The site on RsmD, a 16S rRNA (guanine(966)-N(2))-methyltransferase from Eggerthellales, posed a mixed chemical problem: a binder had to cover a nonpolar patch between a helix and a strand, satisfy exposed backbone groups, and accommodate the charged side chains around them. All structures and binding effects described here were computed, not measured.

Target sequence: MRVIAGEYRGRPLKALKGDATRPTTDRVKEALMSKVFSTQGSLEDCCVLDAFAGTGALGIEALSRGASFVIFCDKSSEANMIISENLRAVKAESSRYQLLKMDSLSLSSSVIKKQIDLVFFDPPYAVSPREVMAIAKGYFEKGILKEDALLCYELAKTSKPELVQAINALEWAIVSSKDYGETSIALIRKDAQ

Starting 63-residue minibinder: PEKLTLEEALARALELAAGGYIVDVVLIPNEQGDRYSNVWISYIRAEDPDDEDAADSVVFPLR

A model of the two together, with the target as the first chain:
């Protein structure tokens, strides 16, 4: 796995145990970032949350492409060690990130350094779209997310109906989406414009 | 916000197919399961249907 573009382009990233079997991951990351840029524009002055950070690959890609600050959140000790090693390997400045070993459900405005403009949700498959949207709703209610924050959610294609049902119940909007094999990427905002 | 009828949403999918796309259409039931609330349309160029490049998508509310 490597950083695809930007300041850290081509720098190798360590993977989590059991993750190494996904050879199309770099293409999915590129397409995800392309959708984010076409929707959000520049990441300059943008604070990003990688809510189920894993290796930190999405958050590190955002740093490489100009995000001013990235918060990495993962409850796993193994994940936190790998994120720290990857940040060191790409020589990320410590002033540009915050690494939090905690459950993303437990995030509060008291523990984060900056309010968030963009959230990556790439949770384990056991976490349903309804649960992810409930987490996001909680983030808005707690003041963690800016009102115009963009949510970027990677989900299984079979989960599309449940996602749309959750979005409709919240009166939120899917503003953009893209499909890759059995995976879908949905960009979501709180208000339908 | 503008909603489409099912017929209008399907017409959009047909226009894409006529334009050279392979099109996939997913009808989304409401929570009660008694009607469809949305249509999710995915499309990719037919000239290379085995290409692993991302398919674009749009989601329409239905009226």
């Amino acid at each position: 796995m490597r950083v695809i573009a930007g300041e850290y382009r081509g720098r190798p990233l360590k993977a989590l145990k059991g993750d190494a079997t996904r050879p199309t991951t770099d293409r999915v990351k590129e397409a995800l970032m392309s959708k984010v840029f076409s929707t959000q524009g520049s990441l300059e002055d943008c604070c990003v949350l990688d809510a189920f950070a894993g290796t930190g690959a999405l958050g590190i890609e955002a740093l490489s492409r100009g995000a001013s600050f990235v918060i990495f959140c993962d409850k796993s000790s193994e994940a936190n060690m790998i994120i720290s090693e990857n940040l060191r390997a790409v020589k990320a400045e410590s002033s540009r990130y915050q690494l939090l070993k905690m459950d993303s459900l437990s995030l509060s405005s008291s523990v984060i350094k900056k309010q968030i403009d963009l959230v990556f949700f790439d949770p384990p498959y056991a976490v349903s779209p309804r649960e992810v949207m409930a987490i996001a709703k909680g983030y808005f209610e707690k003041g963690i997310l800016k009102e115009d924050a963009l949510l970027c959610y990677e989900l299984a294609k079979t989960s599309k109906p449940e996602l749309v049902q959750a979005i409709n119940a919240l009166e939120w909007a899917i503003v953009s989406s893209k499909d890759y094999g059995e995976t879908s990427i949905a960009l979501i905002r709180k208000d339908a414009q | 916000p503008e909603k489409l009828t099912l017929e209008e949403a399907l017409a959009r999918a047909l226009e894409l197919a006529a334009g050279g796309y392979i099109v996939d259409v997913v009808l989304i039931p409401n929570e009660q399961g008694d009607r469809y609330s949305n249509v999710w349309i995915s499309y990719i160029r037919a000239e290379d249907p085995d290409d692993e490049d991302a398919a674009d998508s749009v989601v329409f509310p239905l009226r």

In the starting model, binder Ile28, Trp40 and Val59 covered the patch formed by target Pro161, Val164 and Ile174. The binder's third strand ran alongside target Ser177 to Tyr180, and its acidic residues met target Arg27, Arg130 and Lys178. Each design mutated the current lead, initially this starting binder.

Design 1 combined p.Val26Glu and p.Ala54Asp and was expected to bind more weakly than the current lead. Binder Val26, in the first strand, had made no persistent contact, whereas Ala54, in the third, had rested against target Lys178 and Tyr180. The variant could not be placed reliably. Both mutations put a charge at a nonpolar position, but their effects could not be separated.

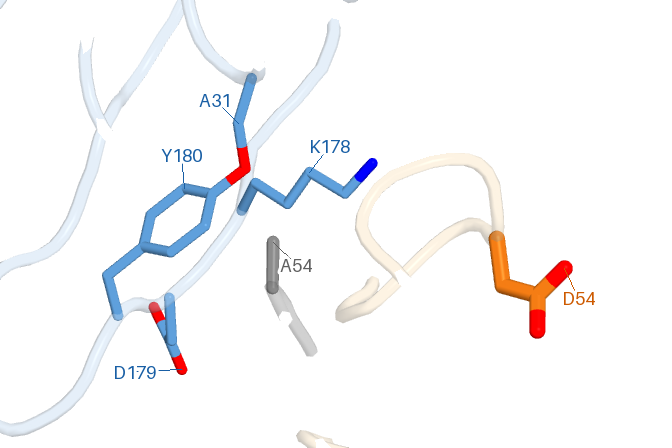
Binder p.Ala54Asp is overlaid on the earlier pose near target Lys178 and Tyr180, with the old side chain gray, the new one orange and target residues blue. Throughout, dashed lines are the polar contacts of just the one model drawn; a bond that most other predictions lack is treated as absent in the text.

Per the model, design 2, with p.Glu52Asp and p.Asp56Val, probably had lower affinity. Binder loop residue Glu52 had only grazed target Thr24, Arg27 and Tyr180, while third-strand Asp56 had formed a salt bridge with target Lys178. The new contacts were uncertain, but valine cannot form that ion pair, making it the likelier cause.

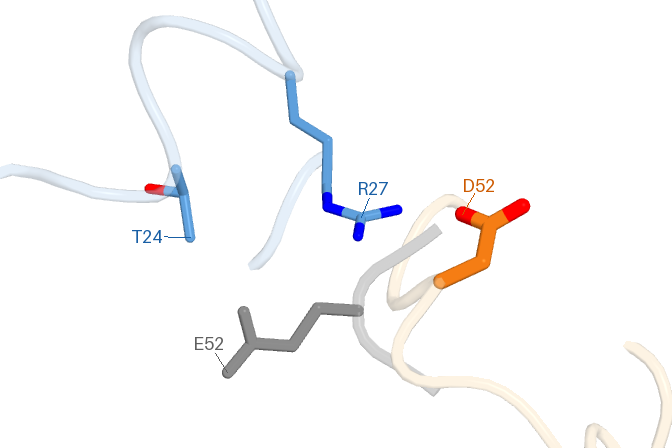
Binder p.Glu52Asp is shown with target Thr24 and Arg27.

For design 3, p.Glu31Ala, the takeaway was that predicted binding deteriorated. From its loop, binder Glu31 had paired with target Arg130 and lain against Gln165. No dependable pose emerged for the variant, whose methyl side chain presumably lacked both the charge and the reach for those interactions.

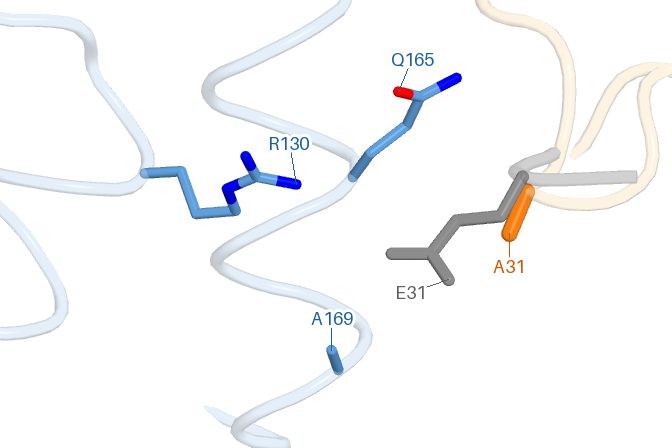
Binder p.Glu31Ala is shown with target Arg130, Gln165 and Ala169.

With p.Ile28Leu and p.Ala54Tyr included, design 4 was predicted to fall far short of the current lead. Binder Ile28, in the first strand, had covered target Pro161 and Val164, and binder Ala54 had adjoined target Lys178 and Tyr180. Leucine may have fitted less well and tyrosine may have been too bulky, although the complex was too uncertain to confirm either.

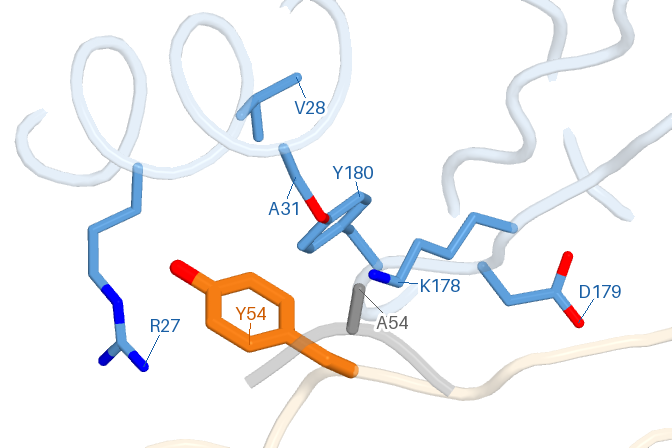
Binder p.Ala54Tyr is overlaid on the earlier pose near target Arg27, Ala31, Lys178 and Tyr180.

Design 5, p.Trp40Tyr, was expected to bind less tightly than the current lead. Binder Trp40, in the second strand, had spanned target Lys160 and Val164 on the helix and Ile174 and Ser177 on the strand. Tyrosine's placement was unresolved, but its smaller, more polar ring probably covered this junction less completely.

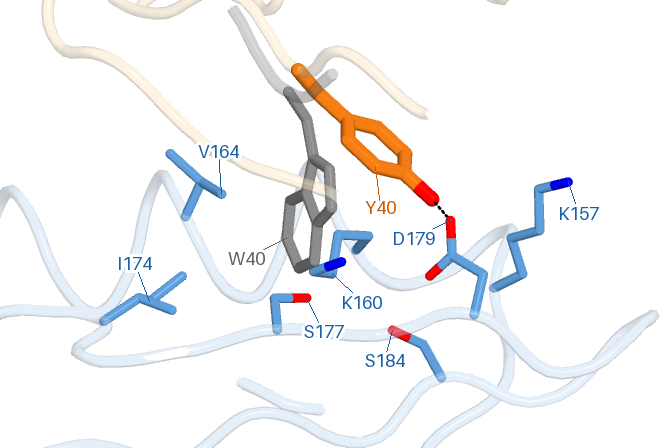
Binder p.Trp40Tyr is shown with target Lys160, Val164, Ile174 and Ser177.

According to the model, p.Glu31Ala and p.Asp51Asn in design 6 probably lowered affinity. The two binder loop residues had formed salt bridges with target Arg130 and Arg27, respectively, and neutralizing both left no trustworthy pose. Because p.Glu31Ala was already unfavorable alone, the cost of the asparagine, if any, remained unknown.

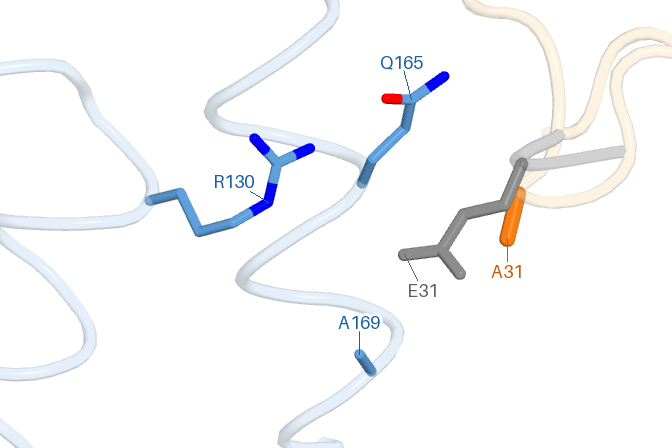
Binder p.Glu31Ala appears beside target Arg130, Gln165 and Ala169.

For design 7, p.Glu31Asp with p.Ser57Glu, the result was a sharp deterioration in predicted binding. Binder Glu31 had reached target Arg130 and Gln165, and third-strand Ser57 had sat against target Ser177. The new geometry was unclear. Aspartate kept the charge but may have been too short, while glutamate may have crowded the adjoining strands.

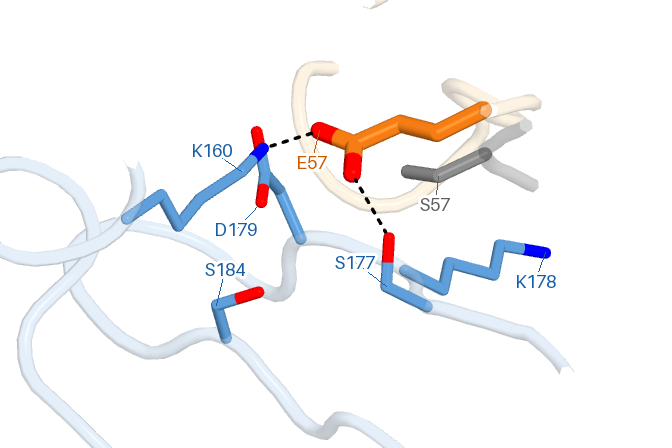
Binder p.Ser57Glu is shown with target Lys160, Ser177, Lys178 and Asp179.

Carrying p.Ile28Leu alone, design 8 was predicted to underperform the current lead. Isoleucine's contacts with target Pro161 and Val164 gave way to an ill-defined complex. As the two residues are isomers, the loss suggested a need for isoleucine's shape or its preference for strands. The decline was smaller than in design 4, implying that p.Ala54Tyr had added a penalty there.

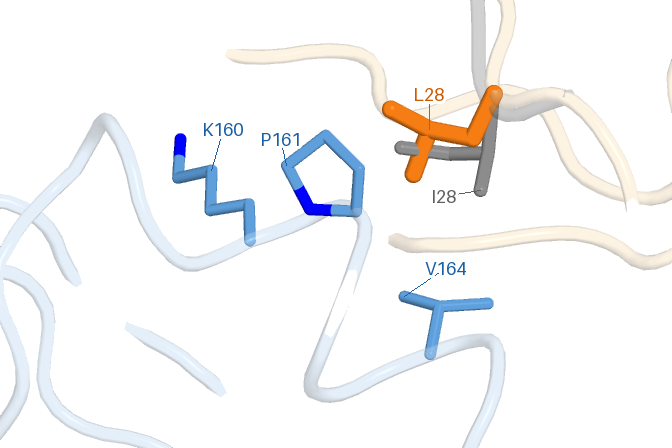
Binder p.Ile28Leu is overlaid on the earlier pose near target Lys160, Pro161 and Val164.

Design 9 paired p.Ile28Gly with p.Ser42Glu and was expected to bind far more weakly than the current lead. Glycine removed the side chain covering target Pro161 and Val164. Binder Ser42, in the second strand, had hydrogen-bonded to target Lys160 and Asp179, and the latter could have repelled a glutamate. With both mutations present and no reliable pose, the loss could not be apportioned.

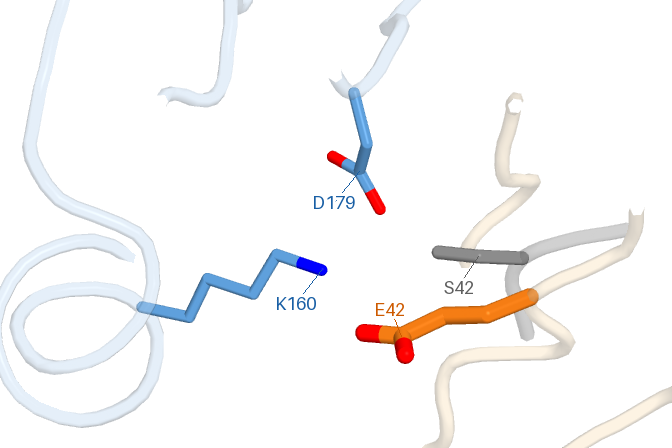
Binder p.Ser42Glu is overlaid on the earlier pose near target Lys160 and Asp179.

Per the model, p.Ala54Val in design 10 probably boosted affinity. Valine retained alanine's contacts with target Lys178 and Tyr180 and also reached target Ala31, although binder Asp51 lost its salt bridge with target Arg27. A compact, nonpolar, strand-favoring residue apparently suited a position where aspartate and tyrosine had each been part of an unfavorable pair. This design became the current lead, and Val54 was carried forward.

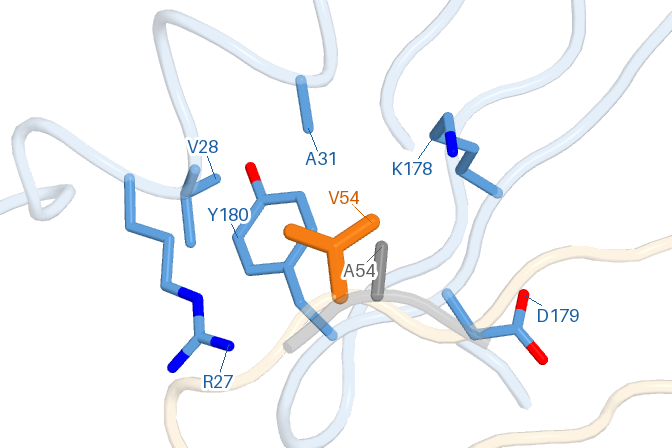
Binder p.Ala54Val is shown with target Arg27, Ala31, Lys178 and Tyr180.

The finding for design 11, p.Asp56Ser, was that computed binding weakened. Binder Asp56 had paired with target Lys178, and the serine variant had no well-defined placement. Together with the earlier valine at this position, it suggested that the negative charge mattered and that a polar hydroxyl was no substitute.

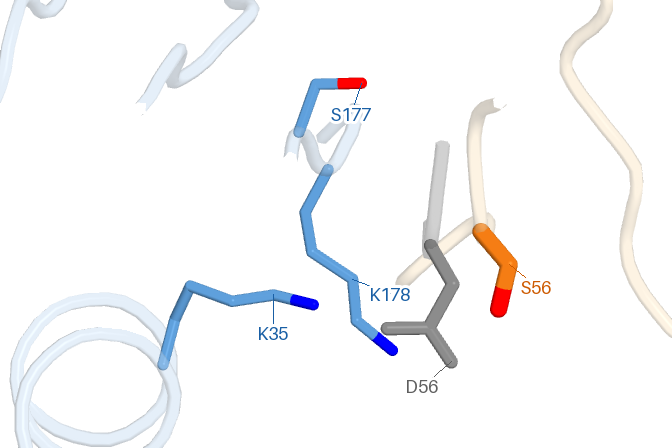
Binder p.Asp56Ser is shown with target Lys35, Ser177 and Lys178.

With p.Ala55Gln in place, design 12 was predicted to trail the current lead. This third-strand binder residue kept its backbone hydrogen bond with target Asp179, but glutamine lost the close packing that alanine had made with the same residue. The longer, more flexible side chain seemed to fit less snugly.

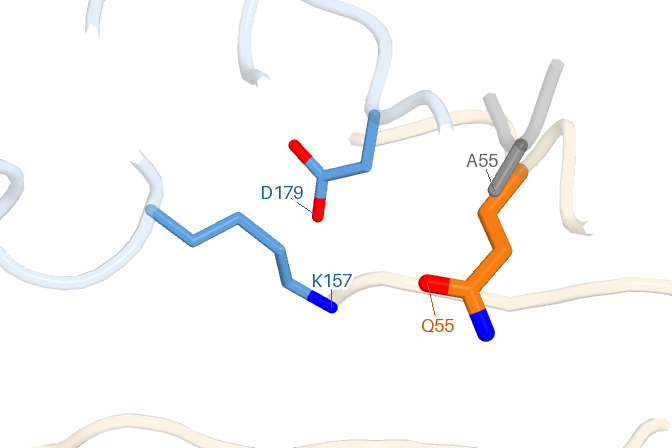
Binder p.Ala55Gln is shown with target Lys157 and Asp179.

Design 13, p.Ser57Met, was expected to bind much more weakly than the current lead. Binder Ser57 had made only light contact with target Ser177, Lys178 and Asp179, yet methionine left the binder without a credible placement. Those faint contacts did not explain so large a loss, although limited room between the strands could have.

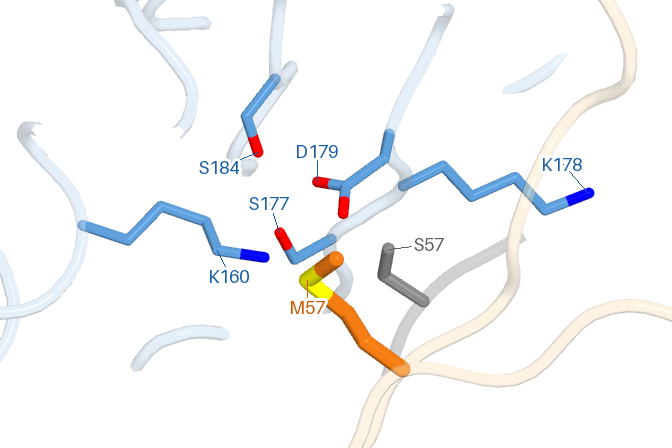
Binder p.Ser57Met is shown with target Lys160, Ser177, Lys178 and Asp179.

In the model, p.Asp53Trp and p.Ser57Asn in design 14 probably reduced affinity greatly. Tryptophan removed the charge through which binder loop residue Asp53 had paired with target Arg27, and asparagine enlarged the side chain beside target Ser177. The new contacts could not be established. Either mutation could have been responsible, though the result was consistent with a size limit at binder position 57.

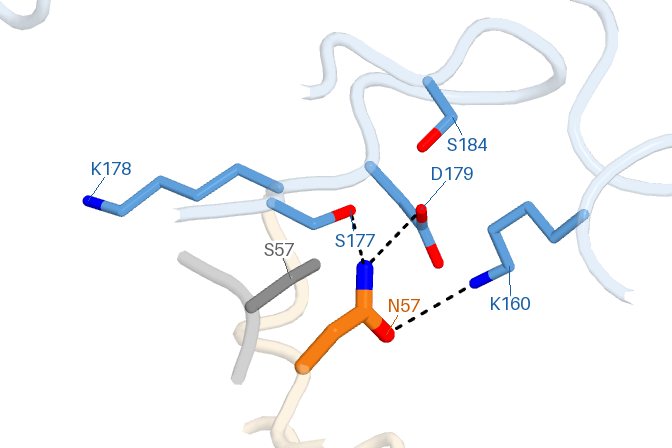
Binder p.Ser57Asn is shown with target Lys160, Ser177, Lys178 and Asp179.

For design 15, p.Glu52Phe, the upshot was poorer predicted binding. Binder Glu52 had merely brushed target Tyr180, and phenylalanine found no lasting partner. The contacts offered little explanation, but losing an acid near target Arg27 or exposing a nonpolar ring may have contributed.

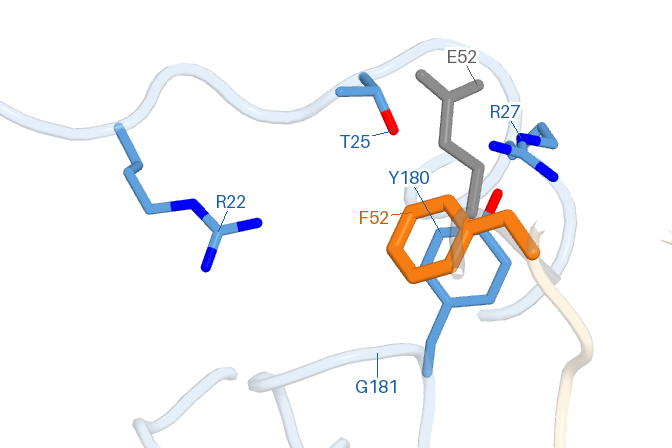
Binder p.Glu52Phe is shown with target Arg22, Arg27 and Tyr180.

With p.Asp56Lys included, design 16 was predicted to underperform the current lead by a wide margin. The acid that had paired with target Lys178 became a base, and the bound arrangement was uncertain. Repulsion from target Lys178 and nearby Lys35 would explain why reversing the charge cost more than removing it.

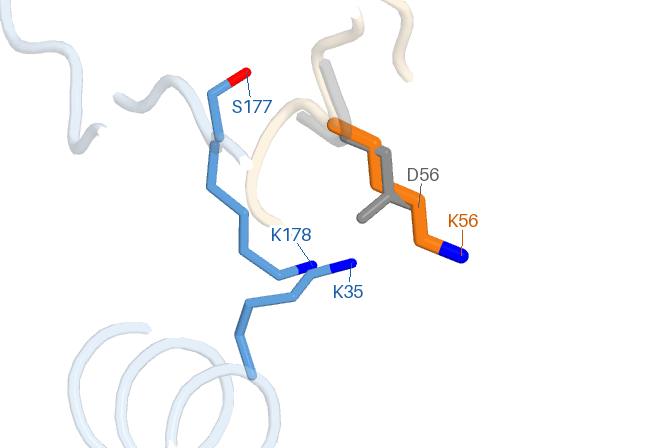
Binder p.Asp56Lys is overlaid on the earlier pose near target Lys35, Ser177 and Lys178.

Design 17 combined p.Glu15Ala and p.Val23Thr and was expected to bind far more tightly than the current lead. Neither binder position, in the first helix and first strand respectively, contacted the target consistently before or after. Elsewhere, binder Asp53 gained a backbone hydrogen bond with target Gly181, and binder Asp56 gained a salt bridge with target Lys35. Binder Ser42 lost its hydrogen bond to target Lys160, and binder Val54 lost contact with target Ala31. Alanine favors helices and threonine suits strands, so an indirect effect through the fold was plausible, but neither mutation could be credited alone. Both were carried forward in the new current lead.

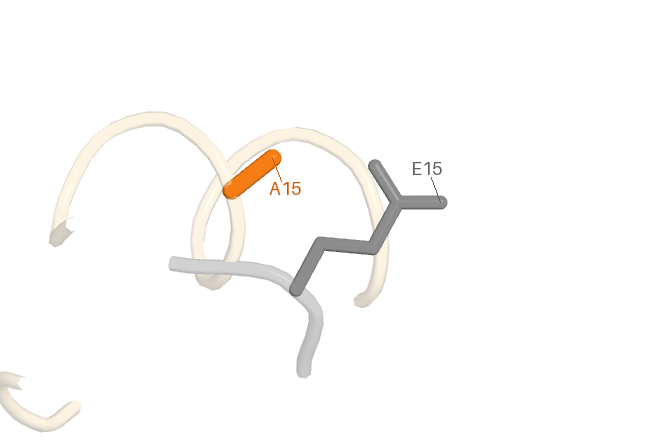
Binder p.Glu15Ala is shown with the old binder overlaid on the new pose and no target residue close enough to draw.

Per the model, p.Glu52Asp in design 18 probably left affinity about the same. Neither acid made a sustained target contact from this binder loop, and the current lead was retained. Although the background differed, this tolerance supported p.Asp56Val as the main liability in design 2.

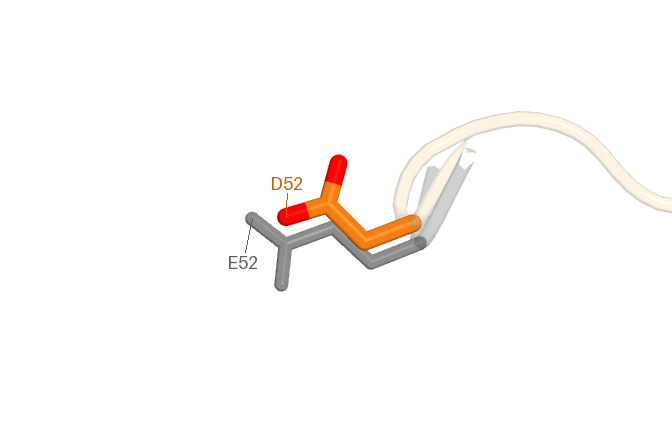
Binder p.Glu52Asp is shown with no target residue close enough to draw.

The best design overall was design 17, which carried p.Glu15Ala, p.Val23Thr and p.Ala54Val. It had a confidently modelled interface and was predicted to bind far better than the starting binder.

Final sequence: PEKLTLEEALARALALAAGGYITDVVLIPNEQGDRYSNVWISYIRAEDPDDEDVADSVVFPLR

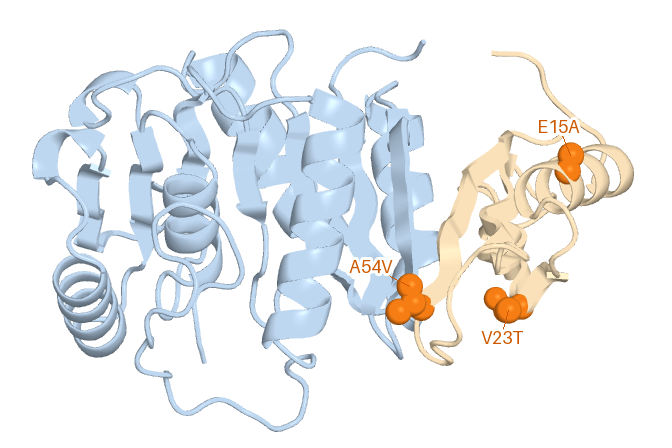
The final complex is shown with the target pale blue, the binder pale orange and the side chains that differ from the start as orange spheres.

The predictions favored a closely fitted nonpolar center, with binder Ile28 on target Pro161 and Val164 and binder Trp40 spanning the helix and strand. Binder Val26 and Val59 extended this cover to target Pro161 and Ile174, respectively. Hydrogen bonds bordered it, from binder Pro29 (through its backbone) to target Gln165, from binder Ser37 and Asn38 to target Asn168, and from binder Ser42 to target Asp179.

Along the binder's third strand, they favored compact side chains: Val54 against target Tyr180, with Ala55 and Ser57 pairing through their backbones with target Asp179 and Ser177. Around the rim they favored acids, with binder Glu31 facing target Arg130 and binder Asp56 facing target Lys35 and Lys178. Binder Asp51 and Asp53 both paired with target Arg27 in the final model, though neither was mutated alone. Away from the interface, binder Ala15 and Thr23 were favored as a pair. The predictions argued against removing the acid at binder position 31 or 56, placing phenylalanine at 52, lengthening the side chain at 55, or making even conservative replacements of Ile28 and Trp40. They argued most strongly against a positive charge at 56 or a larger side chain at 57.